# Editing an antibody Fv against a DUF3224 protein

An arginine on one of the target's strands stood out in the starting model: the antibody's third heavy-chain loop met it with a salt bridge, a backbone hydrogen bond and an aromatic ring. The target was a DUF3224 domain-containing protein from Actinomycetes. All structures and binding changes here were computed, and none was measured.

Target sequence: MVEIGELLTEERGRTVGRRVVAIEGGAVKVEVTFHARGVHKGAAYENIGTYWSVAHPGGALYSEWMGGMKTDHGAGLATWRGFGAGRLGEGDVRTYRGSIITENATGELASLTGVLAIFEFSIDDNGDMLRRTWELS

Starting Fv: VH: QITLKESGPTLVKPTQTLTLTCTVSGFSLTRFGVHWIRQPPGKALEWLGVISSYDEKAYNAAFMSRLTITKDNSKNQVVLTMNNMDPVDTATYYCAREHDFSYFSAYWGQGTLVTVSS VL: DIQMTQSPSSLSASVGDRVTITCKASQDIYYWLAWYQQKPGKAPKLLIYDADRRHTGVPDRFSGSGYGTDFTFTISSLQPEDIATYFCQQNDRGVSTFGQGTKLEIK

Backbone model:
Amino acid sequence: MVEIGELLTEERGRTVGRRVVAIEGGAVKVEVTFHARGVHKGAAYENIGTYWSVAHPGGALYSEWMGGMKTDHGAGLATWRGFGAGRLGEGDVRTYRGSIITENATGELASLTGVLAIFEFSIDDNGDMLRRTWELS
Amino acid sequence: QITLKESGPTLVKPTQTLTLTCTVSGFSLTRFGVHWIRQPPGKALEWLGVISSYDEKAYNAAFMSRLTITKDNSKNQVVLTMNNMDPVDTATYYCAREHDFSYFSAYWGQGTLVTVSS
Amino acid sequence: DIQMTQSPSSLSASVGDRVTITCKASQDIYYWLAWYQQKPGKAPKLLIYDADRRHTGVPDRFSGSGYGTDFTFTISSLQPEDIATYFCQQNDRGVSTFGQGTKLEIK
């Protein structure tokens, strides 16, 4: 049975760039980079992530994600990648949901290695974001 | 509608332990952290500490030896416990919820004045 | 601990004036700084979070700027209802501090 487990990370921050990078099948592909700060099991970290989003008919958004994490005080480093979906036309807030796998995690972040996580990423019209991840077990 | 309300004694004697309860509604304590802030009469705001959505805590170093923050997610309550009260601890005590996209306090309770005197 | 030095401690201005209040952090806090408004007998209200982000419902005349250690809060055209004490707050690394406050009065 697949179950949503404990919260693994919570981070908040802002977008630092947004641009059109391609047109795919008549849809605009948009790149967004964000910088966030968060916590994993008491260890504070910074995360820089980039995602690409493609709008499909009916307002569906499909997205691919990647980034890197570094802890404030230690040797914690990690890279991560994922896939997600969202919808156009949300009022002030747009939400993406999907899955993330963390790679090459060290130090305070080492327990993230090999863990399949689900994420929720919310972003508002100002470009302010909130991301949470949970273990999928 | 997001609300927070502080409750507890308004008068405490020196050396006693203060216990204040913040009762919340309109959001889940499993999704947002709650901060405690106080303000002595006529003085600046003082941040006391926070309990996060995932039960992590941080405290102001000046108070951490006598300060504990706990919560009960099912009761929608966050509890501040402060030992060894002194008249200088007389203040209005606030609880506040974090902004959706920031760790700063967007939603505040009305506050409760706690007087410490014999 | 990160110390926040807020200035001035008080000021008087006329309706329509541009008002500027500053906060200086004792170390780099990036943009993790907020500004609050507090009227007598009331809880503080968040105006600006993360240095330059206006909280929902906050009028356009309120703005913030800064990065690193030096931060500025501006009221572009002072209104009578802006009489209050203003506080900055840092929240870098999960432990927070407030500035000492600035009392703003209308002439």

Binder residues are marked HC (heavy chain) or LC (light chain), and unmarked residues, such as that arginine, R12, belong to the target. Numbering runs sequentially along each chain and follows no antibody scheme.

Variant 1. With HC D100→Q, HC F101→Y and HC Y103→R, predicted binding underperformed the running best, at this point the starting design. In the original CDR-H3, HC D100 made a backbone hydrogen bond to R12, HC Y103 rested against R12, and HC F101 covered a patch formed by V93, S122, D124, D128, M129 and L130. The edited Fv could not be placed reliably, so its contacts were unknown. An arginine beside R12 may have been repelled, but no single edit could be blamed. The start was retained.

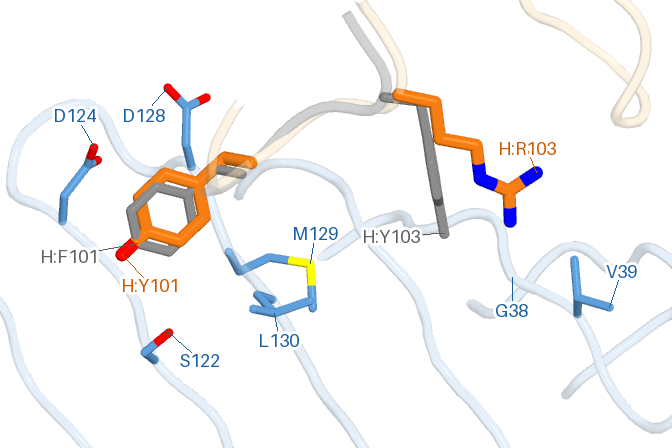
HC F101→Y and HC Y103→R near target G38, V39, S122, D124, D128, M129 and L130, with old side chains gray, new ones orange and target residues blue. In every panel, a dashed line is a polar contact in that particular model; the text goes by what most predictions agree on, which may be fewer bonds.

Variant 2. If tested, HC D100→L was expected to come out ahead of the running best. Leucine kept the backbone hydrogen bond to R12, and neighbouring HC F101 gained contact with I123. Shedding a negative charge may have helped the loop settle against a patch containing D124 and D128. The edit was carried forward.

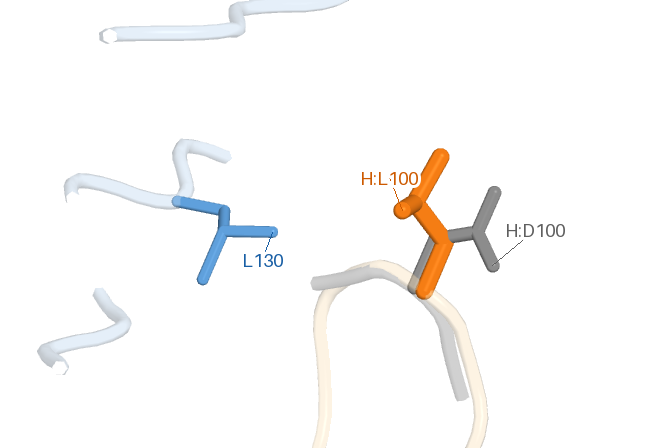
HC D100→L beside target L130.

Variant 3. For LC V95→L, expected binding was stronger than the running best's. Neither side chain made lasting contact with the target from this CDR-L3 position. Elsewhere, HC R31 lost contact with W134, as did HC Y54 with V39. The contacts did not explain the gain. The leucine was kept.

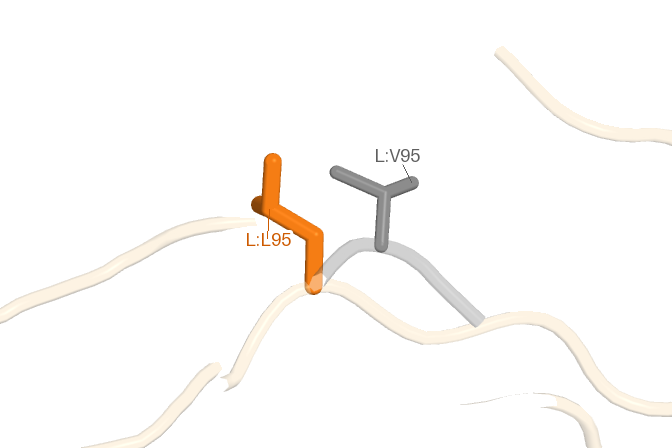
LC V95→L, with no target residue close enough to draw.

Variant 4. With HC F101→W, HC Y103→F and LC S96→G in place, modelled binding was stronger than for the running best. HC W101 covered the same patch as the phenylalanine, apart from I123. HC F103 reached E10 and R37 as well as R12, suggesting that the ring fitted better among these long side chains without its hydroxyl. LC position 96, in CDR-L3, had no stable contact before or after.

Elsewhere, LC Y30 moved from R37 to H35 and E46, and LC Y31 gained a hydrogen bond to the R14 backbone. HC Y54 lost its packing against E10, as did LC R53 against D128. This comparison could not divide the credit, and all three edits went forward.

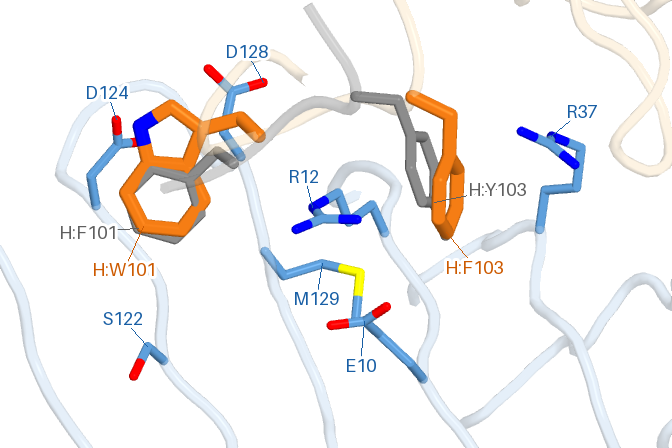
HC F101→W and HC Y103→F with target E10, R12, R37, S122, D124, D128 and M129.

Variant 5. Carrying HC F103→I, LC W32→M, LC D52→N and LC R93→K, the Fv was predicted to be a far weaker binder than the running best. Beforehand, HC F103 lay against E10, R12 and R37, and LC W32, in CDR-L1, spanned H35, A36, R37 and E46. LC D52 formed a salt bridge with R14, and LC R93 another with D72. No trustworthy arrangement of the edited complex emerged. Removing two aromatic side chains along with an acidic partner for R14 plausibly cost too much at once. The edits were dropped.

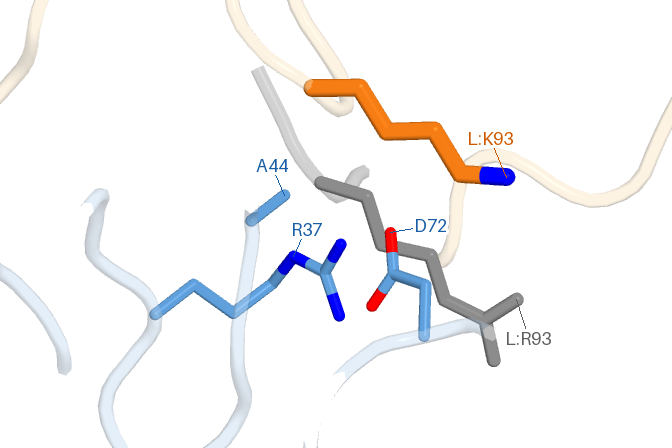
LC R93→K near target R37, A44 and D72.

Variant 6. In silico, the affinity of the HC S105→P variant was on par with the running best's. Neither serine nor proline engaged the target consistently from this CDR-H3 position, although HC S53 picked up a hydrogen bond to E10. The loop apparently tolerated a stiffer backbone here without benefiting from it. Serine stayed.

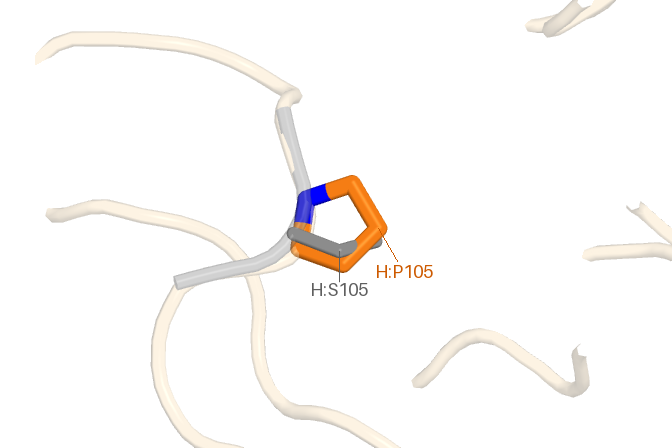
HC S105→P, with no target residue within drawing distance.

Variant 7. The computed binding of the HC F103→L variant fell short of the running best. Leucine still touched R12 but lost phenylalanine's contacts with E10 and R37. Hydrophobicity alone therefore seemed insufficient: a broad, flat ring can lie along arginine side chains and span neighbouring strands in a way that a smaller, branched side chain cannot. Phenylalanine was retained.

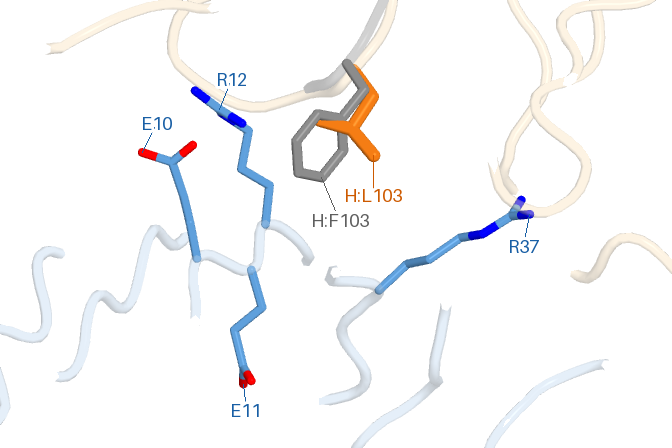
HC F103→L with target E10, E11, R12 and R37.

Variant 8. In a test, the combination of HC R31→E, HC Y54→K, LC N91→A and LC D92→Y was expected to come out level with the running best. HC E31 and LC A91 preserved backbone hydrogen bonds to R132 and R37 respectively, and HC K54 leaned on L7 as the tyrosine had. LC D92 had sat near the like-charged D72, whereas LC Y92 contacted R37 and E46 and hydrogen-bonded to both. HC S53 also gained its bond to E10.

However, LC Y30 lost its hold on E46, and LC R93 came close to the positive R37. The gains and losses may have cancelled. None of these edits was kept.

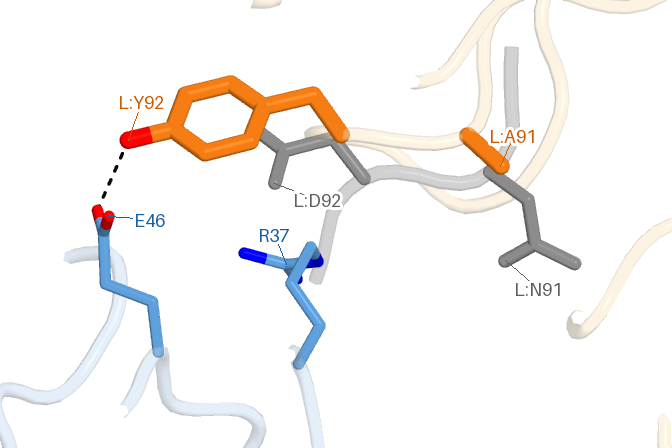
LC D92→Y and LC N91→A beside target R37 and E46.

Variant 9. For HC E56→G, HC W101→F, LC Y30→S and LC G94→A, expected binding was far weaker than the running best's. In CDR-H2, HC G56 gave up the glutamate's contact with K41 and its hydrogen bond to the G42 backbone. HC F101 did not reach V93 or S122, LC S30 lost H35 and E46, and LC A94 lost glancing contacts with R37 and A44. Nearby, LC Y31 lost its bond to the R14 backbone and LC W32 left H35.

New contacts, including a backbone hydrogen bond from HC S102 to R12, evidently did not make up for the thinner packing on both chains. The running best was unchanged.

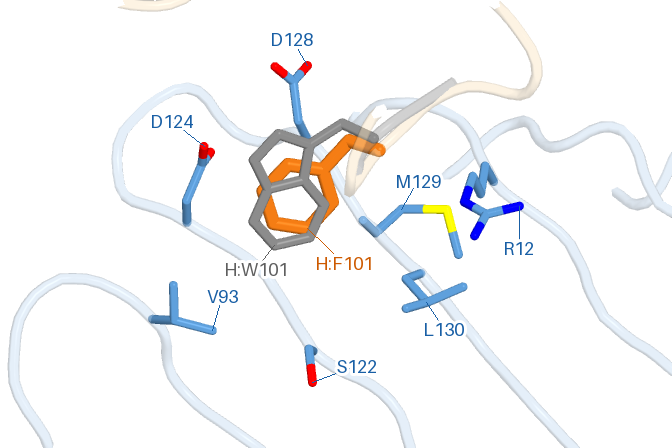
HC W101→F with target R12, V93, S122, D124, D128, M129 and L130.

Variant 10. With HC F32→L, HC W101→M, LC Y31→I and LC D50→I in place, predicted binding was far weaker than for the running best. HC F32 had only grazed R12, but HC W101 had covered the patch around M129. LC Y31 had lain against R14 and H35 while hydrogen-bonding to their backbones, and LC D50 had made a backbone hydrogen bond to R14.

The new complex was too uncertain to read. Loss of the tryptophan's surface and the tyrosine's hydrogen bonds was a plausible cause, though neither was isolated here. The set was discarded.

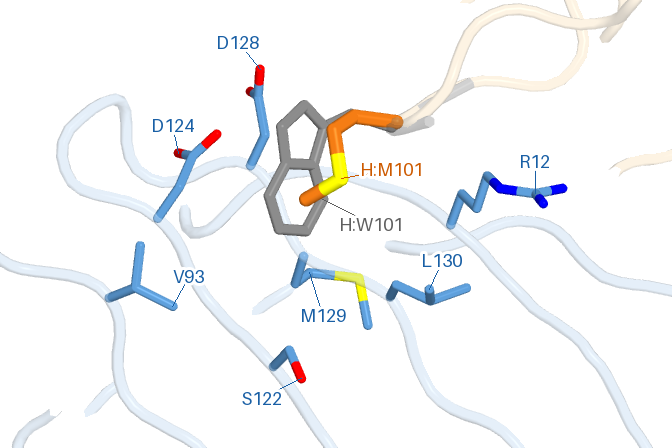
HC W101→M with target R12, V93, S122, D124, D128, M129 and L130.

Variant 11. Carrying HC W101→F alone, the Fv was modelled as a far weaker binder than the running best. Phenylalanine kept D124, D128, M129 and L130 but lost V93 and S122. Among other shifts, LC Y30 lost its hydrogen bond to E46.

This isolated the value of the tryptophan and suggested that the same edit could account for much of the decline in variant 9. Phenylalanine had reached V93 and S122 in earlier designs, so the larger ring's advantage may have depended on the surrounding loop. Tryptophan stayed.

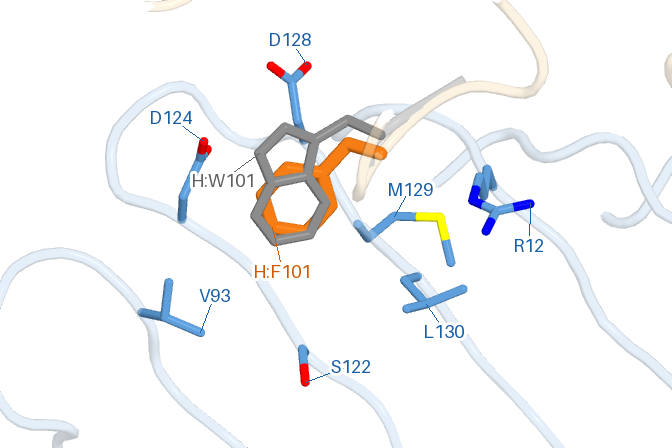
HC W101→F among target R12, V93, S122, D124, D128, M129 and L130.

Variant 12. In silico, LC R93→F left affinity on par with the running best's. The CDR-L3 arginine had touched A44 and formed a salt bridge with D72, while phenylalanine settled against V39 instead. A charge pair seemed to have been traded for a hydrophobic contact of similar worth. The edit was not adopted.

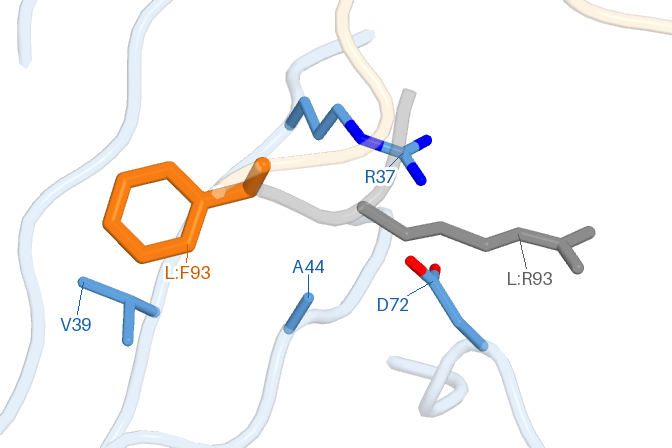
LC R93→F near target R37, V39, A44 and D72.

Variant 13. The predicted binding of the LC R53→H variant paralleled the running best. In CDR-L2, the arginine had formed a salt bridge with D128 and a hydrogen bond to the N126 backbone, but sat close to the positive R14. Histidine hydrogen-bonded to R14 and D128 and stayed against N126. Relief of the repulsion probably offset the lost salt bridge. Arginine remained.

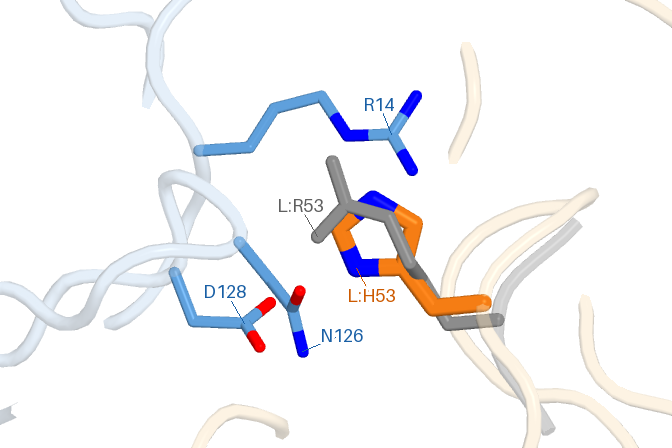
LC R53→H with target R14, N126 and D128.

Variant 14. If tested, LC Y30→H was expected to finish level with the running best. Histidine kept this CDR-L1 position against H35 but lost both the packing and the hydrogen bond with E46. The salt bridge from LC R93 to D72 also went, while HC S53 bonded to E10. A ring beside H35 therefore appeared to be enough here. The edit was not carried forward.

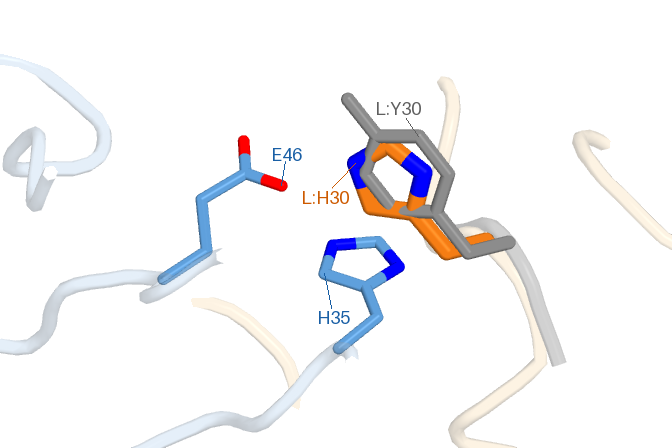
LC Y30→H beside target H35 and E46.

Variant 15. For HC E56→K, LC Y30→F, LC R93→F and LC G94→T, expected binding was stronger than the running best's. HC K56 exchanged the glutamate's contacts with K41 and G42 for a salt bridge with E6 and packing against L7. LC F30 stayed on H35 and E46 without a hydrogen bond, LC F93 left A44 and D72 for V39, and LC T94 brushed V39, G42 and A44. HC Y54 gained R132 and W134, while the backbone hydrogen bonds from HC R31 to R132 and from LC N91 to R37 disappeared.

The new charge pair was a plausible contributor, especially as LC R93→F alone had made little difference, but no variant isolated it. All four edits were kept.

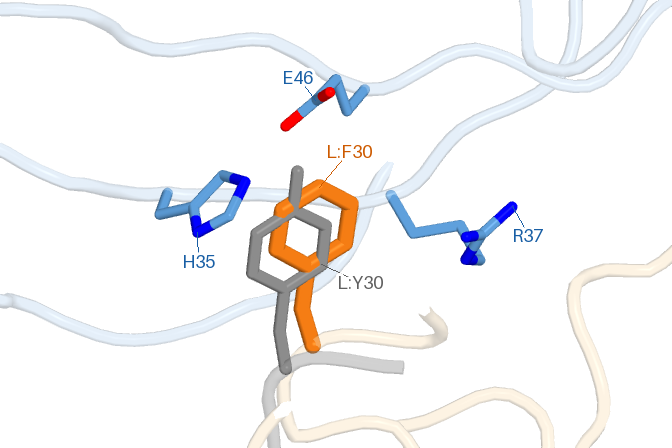
LC Y30→F with target H35, R37 and E46.

Variant 15 was the overall best, with a confidently modelled interface and predicted binding far better than the start's. It carried HC E56→K, HC D100→L, HC F101→W and HC Y103→F, together with LC Y30→F, LC R93→F, LC G94→T, LC V95→L and LC S96→G.

Final Fv: VH: QITLKESGPTLVKPTQTLTLTCTVSGFSLTRFGVHWIRQPPGKALEWLGVISSYDKKAYNAAFMSRLTITKDNSKNQVVLTMNNMDPVDTATYYCAREHLWSFFSAYWGQGTLVTVSS VL: DIQMTQSPSSLSASVGDRVTITCKASQDIFYWLAWYQQKPGKAPKLLIYDADRRHTGVPDRFSGSGYGTDFTFTISSLQPEDIATYFCQQNDFTLGTFGQGTKLEIK

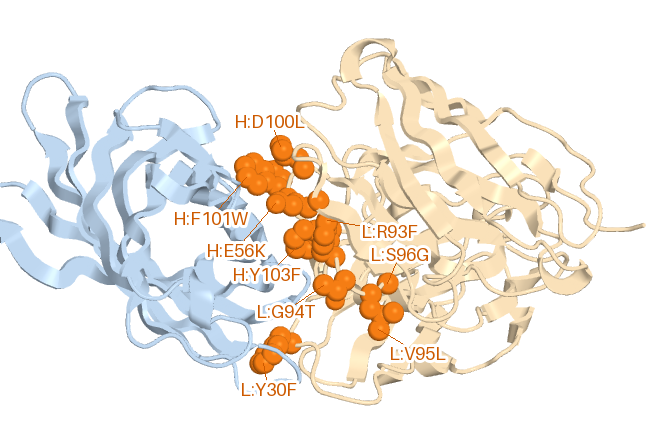
The whole final complex, with the target pale blue, the binder pale orange and side chains that differ from the start shown as orange spheres.

Against this target, the predictions favored aromatic side chains laid across the strands. The clearest cases were tryptophan at HC 101, on the patch around V93, S122 and M129, and phenylalanine at HC 103, against R12 and R37. Leucine was preferred to aspartate at HC 100 and, for unexplained reasons, to valine at LC 95. Rings at LC 30, LC 31 and LC 32 covered R14, H35, R37 and E46, although the last two positions were edited only in groups.

Around this core, the favored design paired HC E98 with R12, HC K56 with E6, LC D52 with R14 and LC D92 with R37. The arginines at LC 53 and LC 93 could be replaced by rings that made other contacts. The predictions argued against a smaller ring at HC 101, an aliphatic side chain at HC 103, and stripping several aromatic residues from the interface at once.